Biochemist: The target is a bacterial cystatin domain-containing protein: MSNSTNLVGAFSPYTCKMSAEAEGAFKEAVDGLLGVTYSPVAVSQQVVAGMNYKFFCNTQAATRYPNNGAAIVSVYKPLKGAAHITHIQEV

The starting nanobody, numbered sequentially like the target, is: EVQLVESGGGLVQPGGSLRLSCTTSTSISSLYYVGWYRQAPGKQRELVASINSKGRIAYADSMKGRFTISRDNARNTVFLEMNNLTTEDTAVYYCNALGFAADGRYRNYWGQGTQVTVSS

The predicted pose of the binder on its target:
């Protein structure tokens, strides 16, 4: 099955116990973001050709009046190549 | 505030090729990424390819080797070259970008979409 619109599996339940692989993918994906710090507290993942991650993150904007928030940061890590963000959804 | 305009869609026979263009209203070097998603009838929108501000490219593995993403920073344009098209590639193709907005938040921006139809 080569068509990625048919998701191979469901996303896992969120866990606060992030693997080294998930942490590495997150750090790689957020490299180059400016203005907001995303601090992941939980991750959900789905095996594809590579990995899809959803990181539940605390957020802190880099403004004069910092404002804590939450966002889900979606990351795709291909089998070969760099992880990158595919979507950010404020919660 | 960021506008994305797609062009290049149309009707093509199986085995054919198309080149899609996405022109942005702002410098693409100021966007975190620009990329292509597609949505076939009855399916969820899926990533096709993207290129980030550092030049890192991601493809959905099913498109690898047939589709090529590239950019022209001087013209604020991202291209998707699609080769060896099949009827399964029929979809609306959307340009998508992630950019940092003046309100201090990252925002997703979407184009209107361009239809690609692969039919004999």
């Amino acid at each position: 099955m080569s068509n990625s619109t048919n998701l191979v599996g469901a996303f896992s339940p969120y866990t606060c116990k992030m693997s080294a692989e998930a942490e590495g993918a997150f750090k790689e994906a957020v490299d180059g973001l400016l203005g907001v710090t995303y601090s992941p507290v939980a991750v959900s993942q789905q095996v594809v050709a590579g990995m899809n991650y959803k990181f539940f993150c605390n957020t802190q904007a880099a403004t004069r009046y910092p404002n804590n928030g939450a966002a889900i940061v979606s990351v795709y890590k291909p089998l070969k190549g760099a992880a990158h963000i595919t979507h950010i959804q404020e919660v | 505030e960021v506008q994305l305009v797609e062009s290049g869609g149309g009707l093509v026979q199986p085995g054919g090729s198309l080149r899609l263009s996405c022109t942005t209203s702002t410098s693409i070097s100021s966007l975190y990424y620009v990329g292509w998603y597609r949505q076939a009838p009855g399916k969820q929108r899926e990533l096709v390819a993207s290129i980030n501000s550092k030049g890192r490219i991601a493809y959905a593995d099913s498109m690898k080797g047939r589709f090529t993403i590239s950019r022209d920073n001087a013209r604020n344009t991202v291209f998707l070259e699609m080769n060896n098209l099949t009827t399964e590639d029929t979809a609306v193709y959307y340009c998508n970008a992630l950019g940092f907005a003046a309100d201090g938040r990252y925002r997703n921006y979407w184009g209107q979409g361009t239809q690609v139809t692969v039919s004999s």

Structural biologist: All structures and binding changes here are computed predictions, not laboratory measurements.

Biochemist: How would L to W at position 98, in the binder's CDR3, change the interaction?

Structural biologist: It is predicted to weaken it. Neither version docks convincingly, so contacts can't say why.

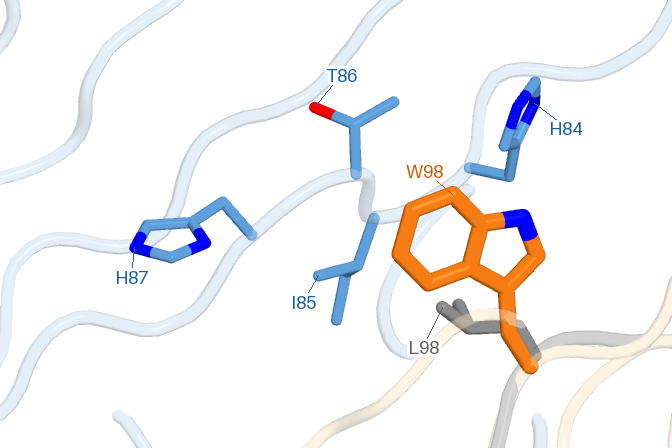
L to W at position 98 near target H84 to H87, with the old side chain gray, the new one orange and target residues blue. These views use one predicted model apiece and draw its polar contacts as dashes; only those that persist from model to model count as bonds in the text.

Biochemist: Is the effect of Y to F at position 106, also in CDR3, positive, negative or null?

Structural biologist: Negative, by prediction. The ring loses its hydroxyl, but with no reliable placement I can't name a lost partner.

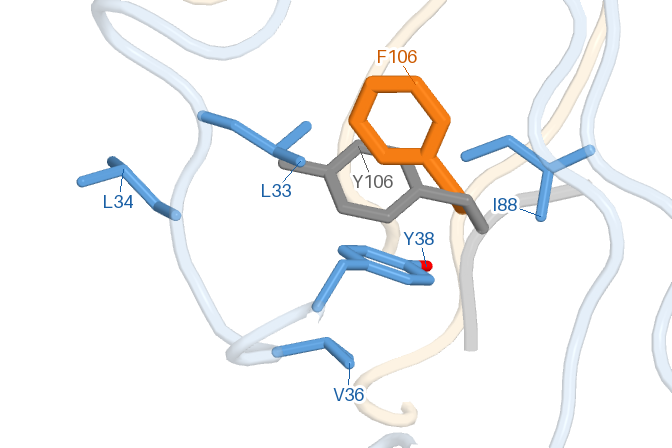
Y to F at position 106, with target L33, L34, V36, Y38 and I88.

Biochemist: Is binding enhanced by F to R at position 100 with N to L at position 108?

Structural biologist: No, predicted binding is diminished. CDR3 trades a ring for a charge and an amide for a hydrophobic group, and its placement stays uncertain.

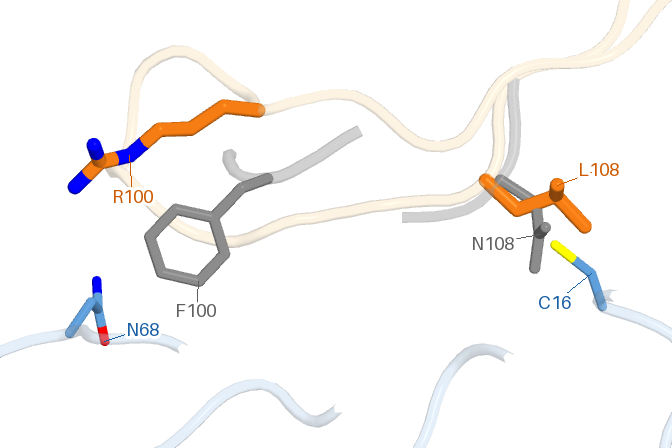
F to R at position 100 and N to L at position 108, overlaid on the variant's pose near target C16 and N68.

Biochemist: Is F to T at position 100 tolerated without loss of affinity?

Structural biologist: No, modelled affinity falls. Threonine is smaller and more polar, but there is no trustworthy interface to explain the drop.

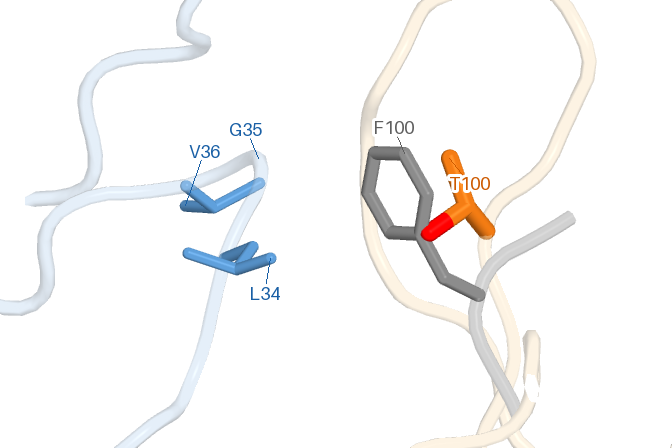
F to T at position 100, with target L34, G35 and V36.

Biochemist: With G to R at position 104 and Y to M at position 106, does the binder become less sticky?

Structural biologist: Yes, less sticky in the prediction. CDR3 gives up a flexible glycine and an aromatic ring, and docking remains unresolved. The starting sequence is still the parent.

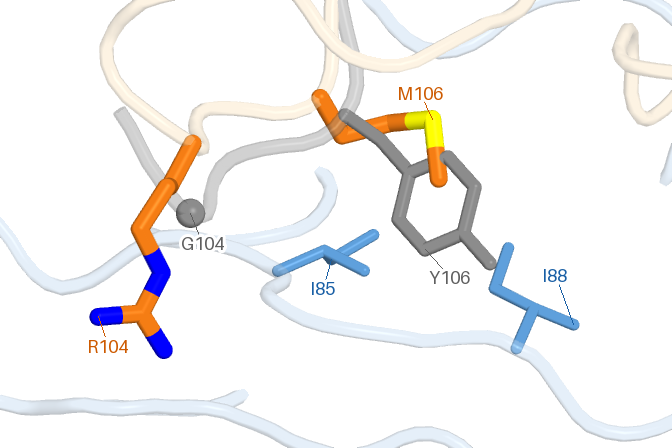
G to R at position 104 and Y to M at position 106, overlaid on the variant's pose near target I85 and I88.

Biochemist: Does Y to F at position 32, in CDR1, bind better or worse than the parent?

Structural biologist: Better; predicted binding improves, and this becomes the parent. A credible pose appears, with binder F32 against target V30, D31, G32, L33 and I85. Phenylalanine plausibly suits this partly hydrophobic patch, though I can't tell what the tyrosine was doing.

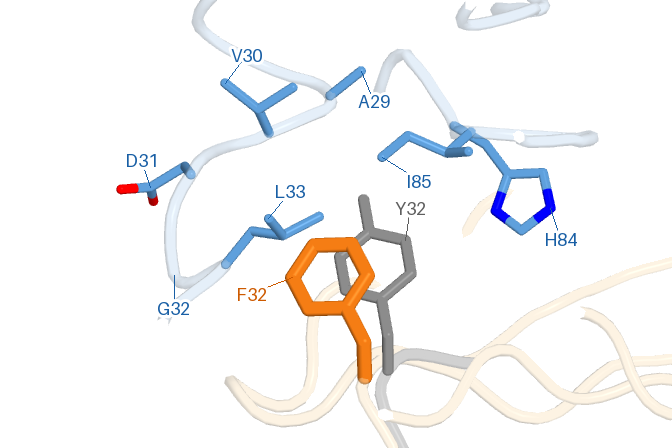
Y to F at position 32, with target A29 to L33, H84 and I85.

Biochemist: How would R to D at position 105, in CDR3, change the interaction?

Structural biologist: It would weaken it greatly, the model predicts. Binder R105 lies against target E90, which aspartate would probably repel. The variant has no dependable pose.

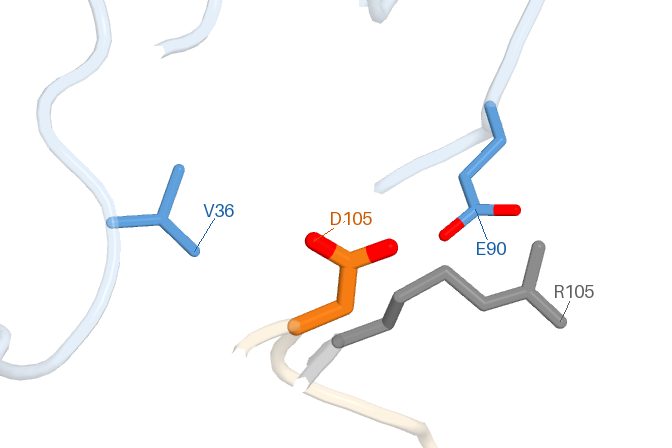
R to D at position 105, with target V36 and E90.

Biochemist: What is the effect on affinity of F to Y at position 32 with R to Y at position 105?

Structural biologist: Strongly negative, as computed. This alters both the ring beside target V30 to L33 and the positive charge beside target E90, and docking becomes uncertain. I can't divide the blame.

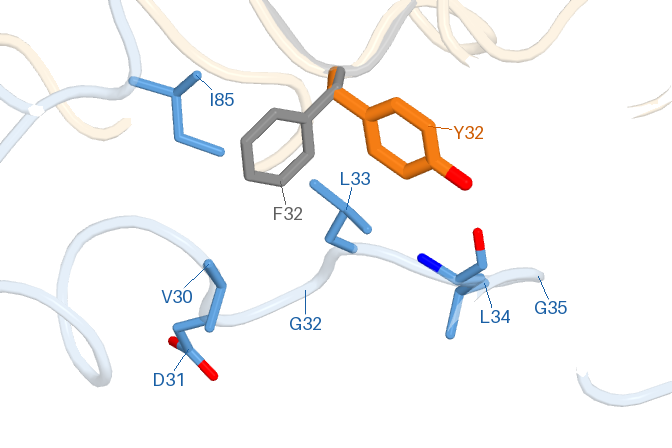
F to Y at position 32, laid onto the parent's pose beside target V30 to G35 and I85.

Biochemist: Is binding enhanced by R to H at position 105?

Structural biologist: No, it is predicted to diminish, again without a reliable pose. Histidine is shorter and mostly neutral. All the replacements here fit the idea that target E90 prefers a long, positive neighbour.

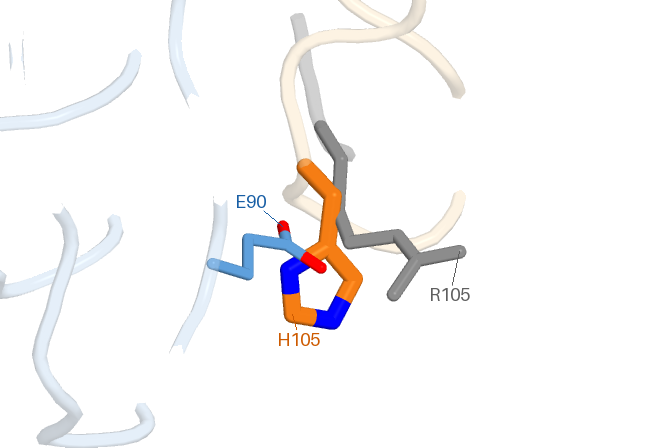
R to H at position 105, with target E90.

Biochemist: Is Y to Q at position 33 with N to E at position 108 tolerated?

Structural biologist: Yes, and predicted affinity even improves greatly, so both mutations enter the parent. In CDR1, Q33 keeps tyrosine's contact with target H84 and its hydrogen bond to the I85 backbone, but gives up packing against I85 and a bond to the T86 backbone. Binder E108, like the asparagine, hydrogen-bonds to target H87 and the I88 backbone.

The new contacts are in CDR2: the backbones of binder R56 and I57 bond to target H84 and A82 respectively, and binder A58 meets target P78. Meanwhile, binder F32 and Y106 leave target I85 and Y38. Perhaps the slimmer glutamine lets CDR2 settle closer, but neither mutation is tested alone.

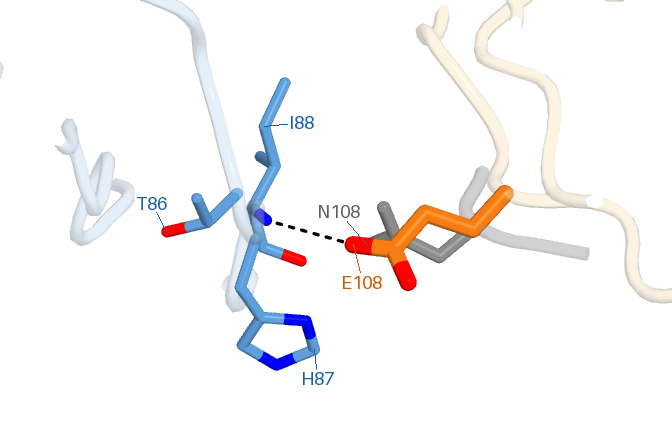
N to E at position 108, with target T86, H87 and I88.

Biochemist: With A to I at position 58, does the binder become less sticky?

Structural biologist: Yes, the model has it less sticky. Isoleucine still touches target H84 but exchanges P78 for A82. Despite new contacts elsewhere, those backbone hydrogen bonds from binder R56 and I57 disappear, suggesting that the extra bulk displaces CDR2.

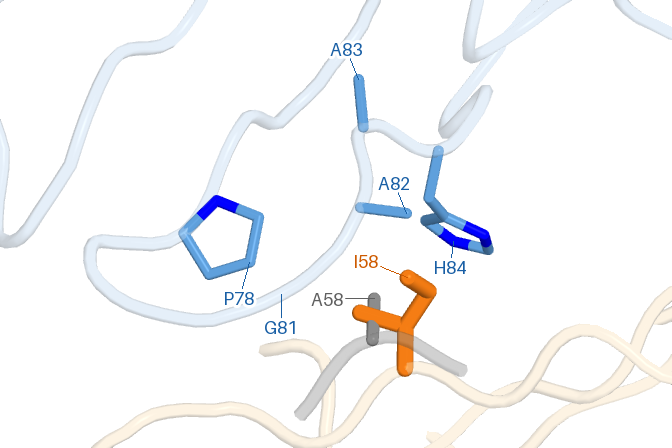
A to I at position 58, with target P78 and G81 to H84.

Biochemist: I'm deciding whether to order K to R at position 54 with L to W at position 98. Better or worse than the parent?

Structural biologist: Much worse; predicted binding drops sharply. In CDR2, R54 turns lysine's contact with target D31 into a salt bridge. Binder W98 loses leucine's contact with target I85 and lies along T86, H87 and I88, while binder F32 and Y106 lose some packing. Tryptophan may be too large, which fits its earlier result alone, though the arginine could contribute.

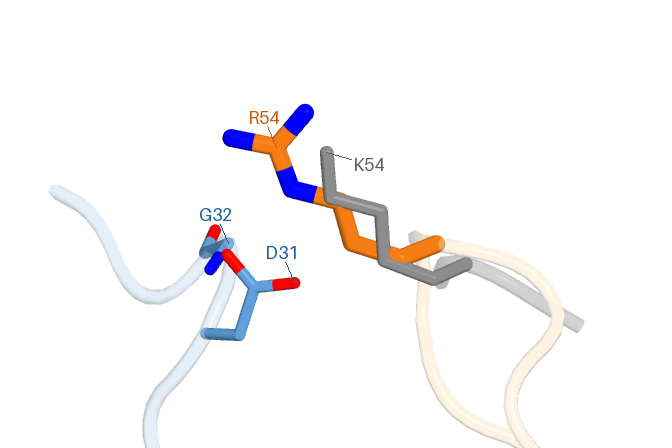
K to R at position 54, with target D31 and G32.

Biochemist: How would L to I at position 98 with Y to H at position 106 change the interaction?

Structural biologist: It is expected to strengthen it, and both mutations carry forward. Binder I98 keeps target I85 but releases I88. Binder H106 now touches I88 and hydrogen-bonds to target Y38, while retaining tyrosine's contacts with L33 and V36 and its bond to the L34 backbone. Binder R105 also gains a salt bridge with target E90. The compact polar ring may fit better here, but the credit belongs to the pair.

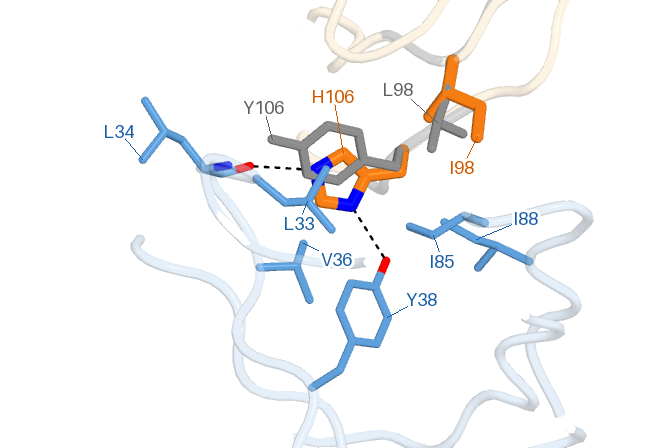
L to I at position 98 and Y to H at position 106, with target L33, L34, V36, Y38, I85 and I88.

Biochemist: Is the effect of Q to K at position 33 with S to L at position 50 positive, negative or null?

Structural biologist: Very negative in the prediction, with no convincing placement. In the parent, Q33 and CDR2's S50 both touch target H84, and the serine hydrogen-bonds to it. Leucine's side chain cannot make that bond, and lysine may bring charge into a tight space. Either could be responsible.

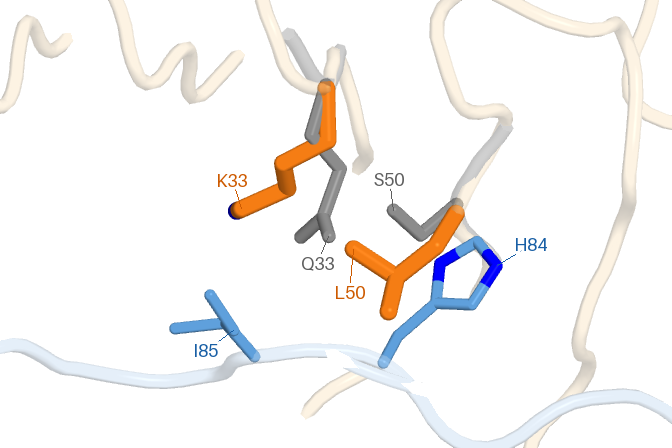
Q to K at position 33 and S to L at position 50, laid onto the parent's pose beside target H84 and I85.

Biochemist: Is binding enhanced by F to Y at position 32 alone in this parent?

Structural biologist: No, predicted binding is essentially unaltered, so F32 stays. Tyrosine covers the same target stretch, V30 to L33, and adds hydrogen bonds to the A29 and D31 backbones, which may only repay the cost of shedding water. Phenylalanine's earlier advantage seems to depend on the surrounding sequence.

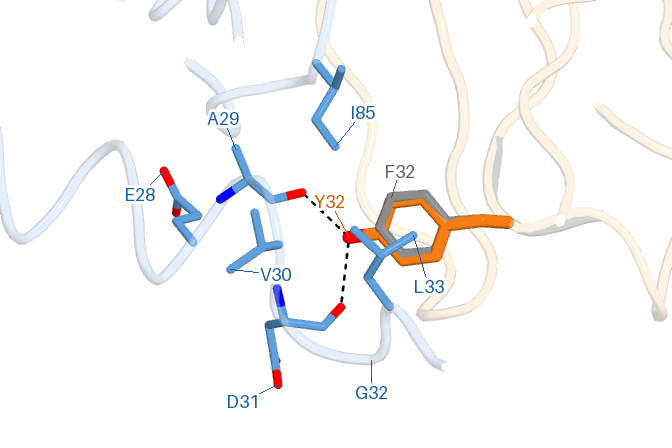
F to Y at position 32, with target E28 to L33 and I85.

Biochemist: Is F to G at position 32 tolerated?

Structural biologist: No, computed affinity drops. Where the ring covers target V30 to L33, glycine merely grazes G32 and L33, and CDR2 loses contacts with target H84 and P78. New contacts elsewhere apparently don't replace the ring.

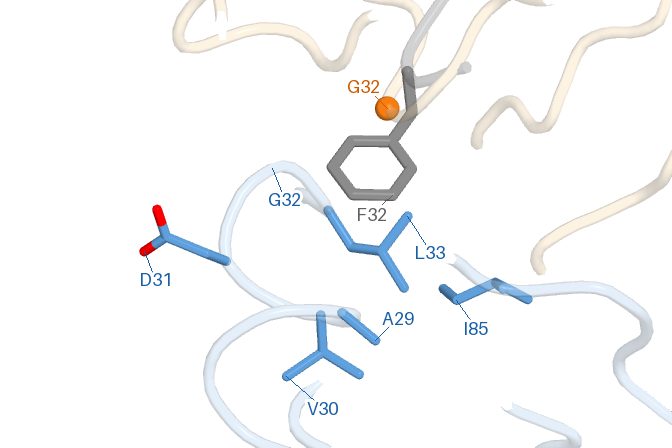
F to G at position 32, with target A29 to L33 and I85.

Biochemist: With I to S at position 51 and E to N at position 108, does the binder become less sticky?

Structural biologist: Yes, far less, by prediction. Binder N108 still touches target H87 but lacks glutamate's hydrogen bonds to it and the I88 backbone. Asparagine makes those bonds in an earlier parent, however. Binder position 51 hardly reaches target H84 either way, but losing isoleucine could loosen CDR2 from within, so the cause stays open.

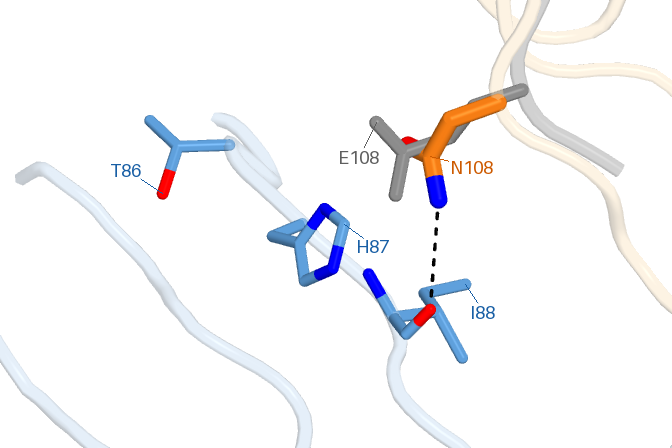
E to N at position 108, with target T86, H87 and I88.

Biochemist: Which design comes out best overall?

Structural biologist: The one carrying F32, Q33, I98, H106 and E108. Its predicted binding is far better than the start's, with moderate confidence in the interface: EVQLVESGGGLVQPGGSLRLSCTTSTSISSLFQVGWYRQAPGKQRELVASINSKGRIAYADSMKGRFTISRDNARNTVFLEMNNLTTEDTAVYYCNAIGFAADGRHREYWGQGTQVTVSS

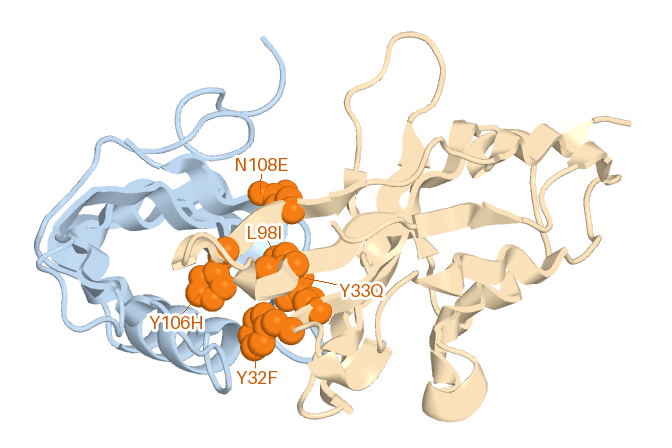
The final complex, with the target pale blue, the binder pale orange and side chains that differ from the start as orange spheres.

Biochemist: What does this target want from a binder?

Structural biologist: The predictions favor an aromatic ring at binder position 32 against target V30 to L33, and arginine at 105 beside target E90. Around target H84, they favor neutral hydrogen-bonding side chains, binder Q33 and S50, with a small A58 that seems to let the CDR2 backbone approach. In CDR3, they favor I98 against target I85, H106 bonding to target Y38, and E108 bonding to target H87 and the I88 backbone. The support for Q33, S50 and those last three comes from paired mutations.

They disfavor glycine at binder position 32, extra bulk at 58, tryptophan at 98, lysine at 33 combined with leucine at 50, and acidic or neutral replacements at 105. An added hydrogen bond or salt bridge does not by itself guarantee better predicted binding.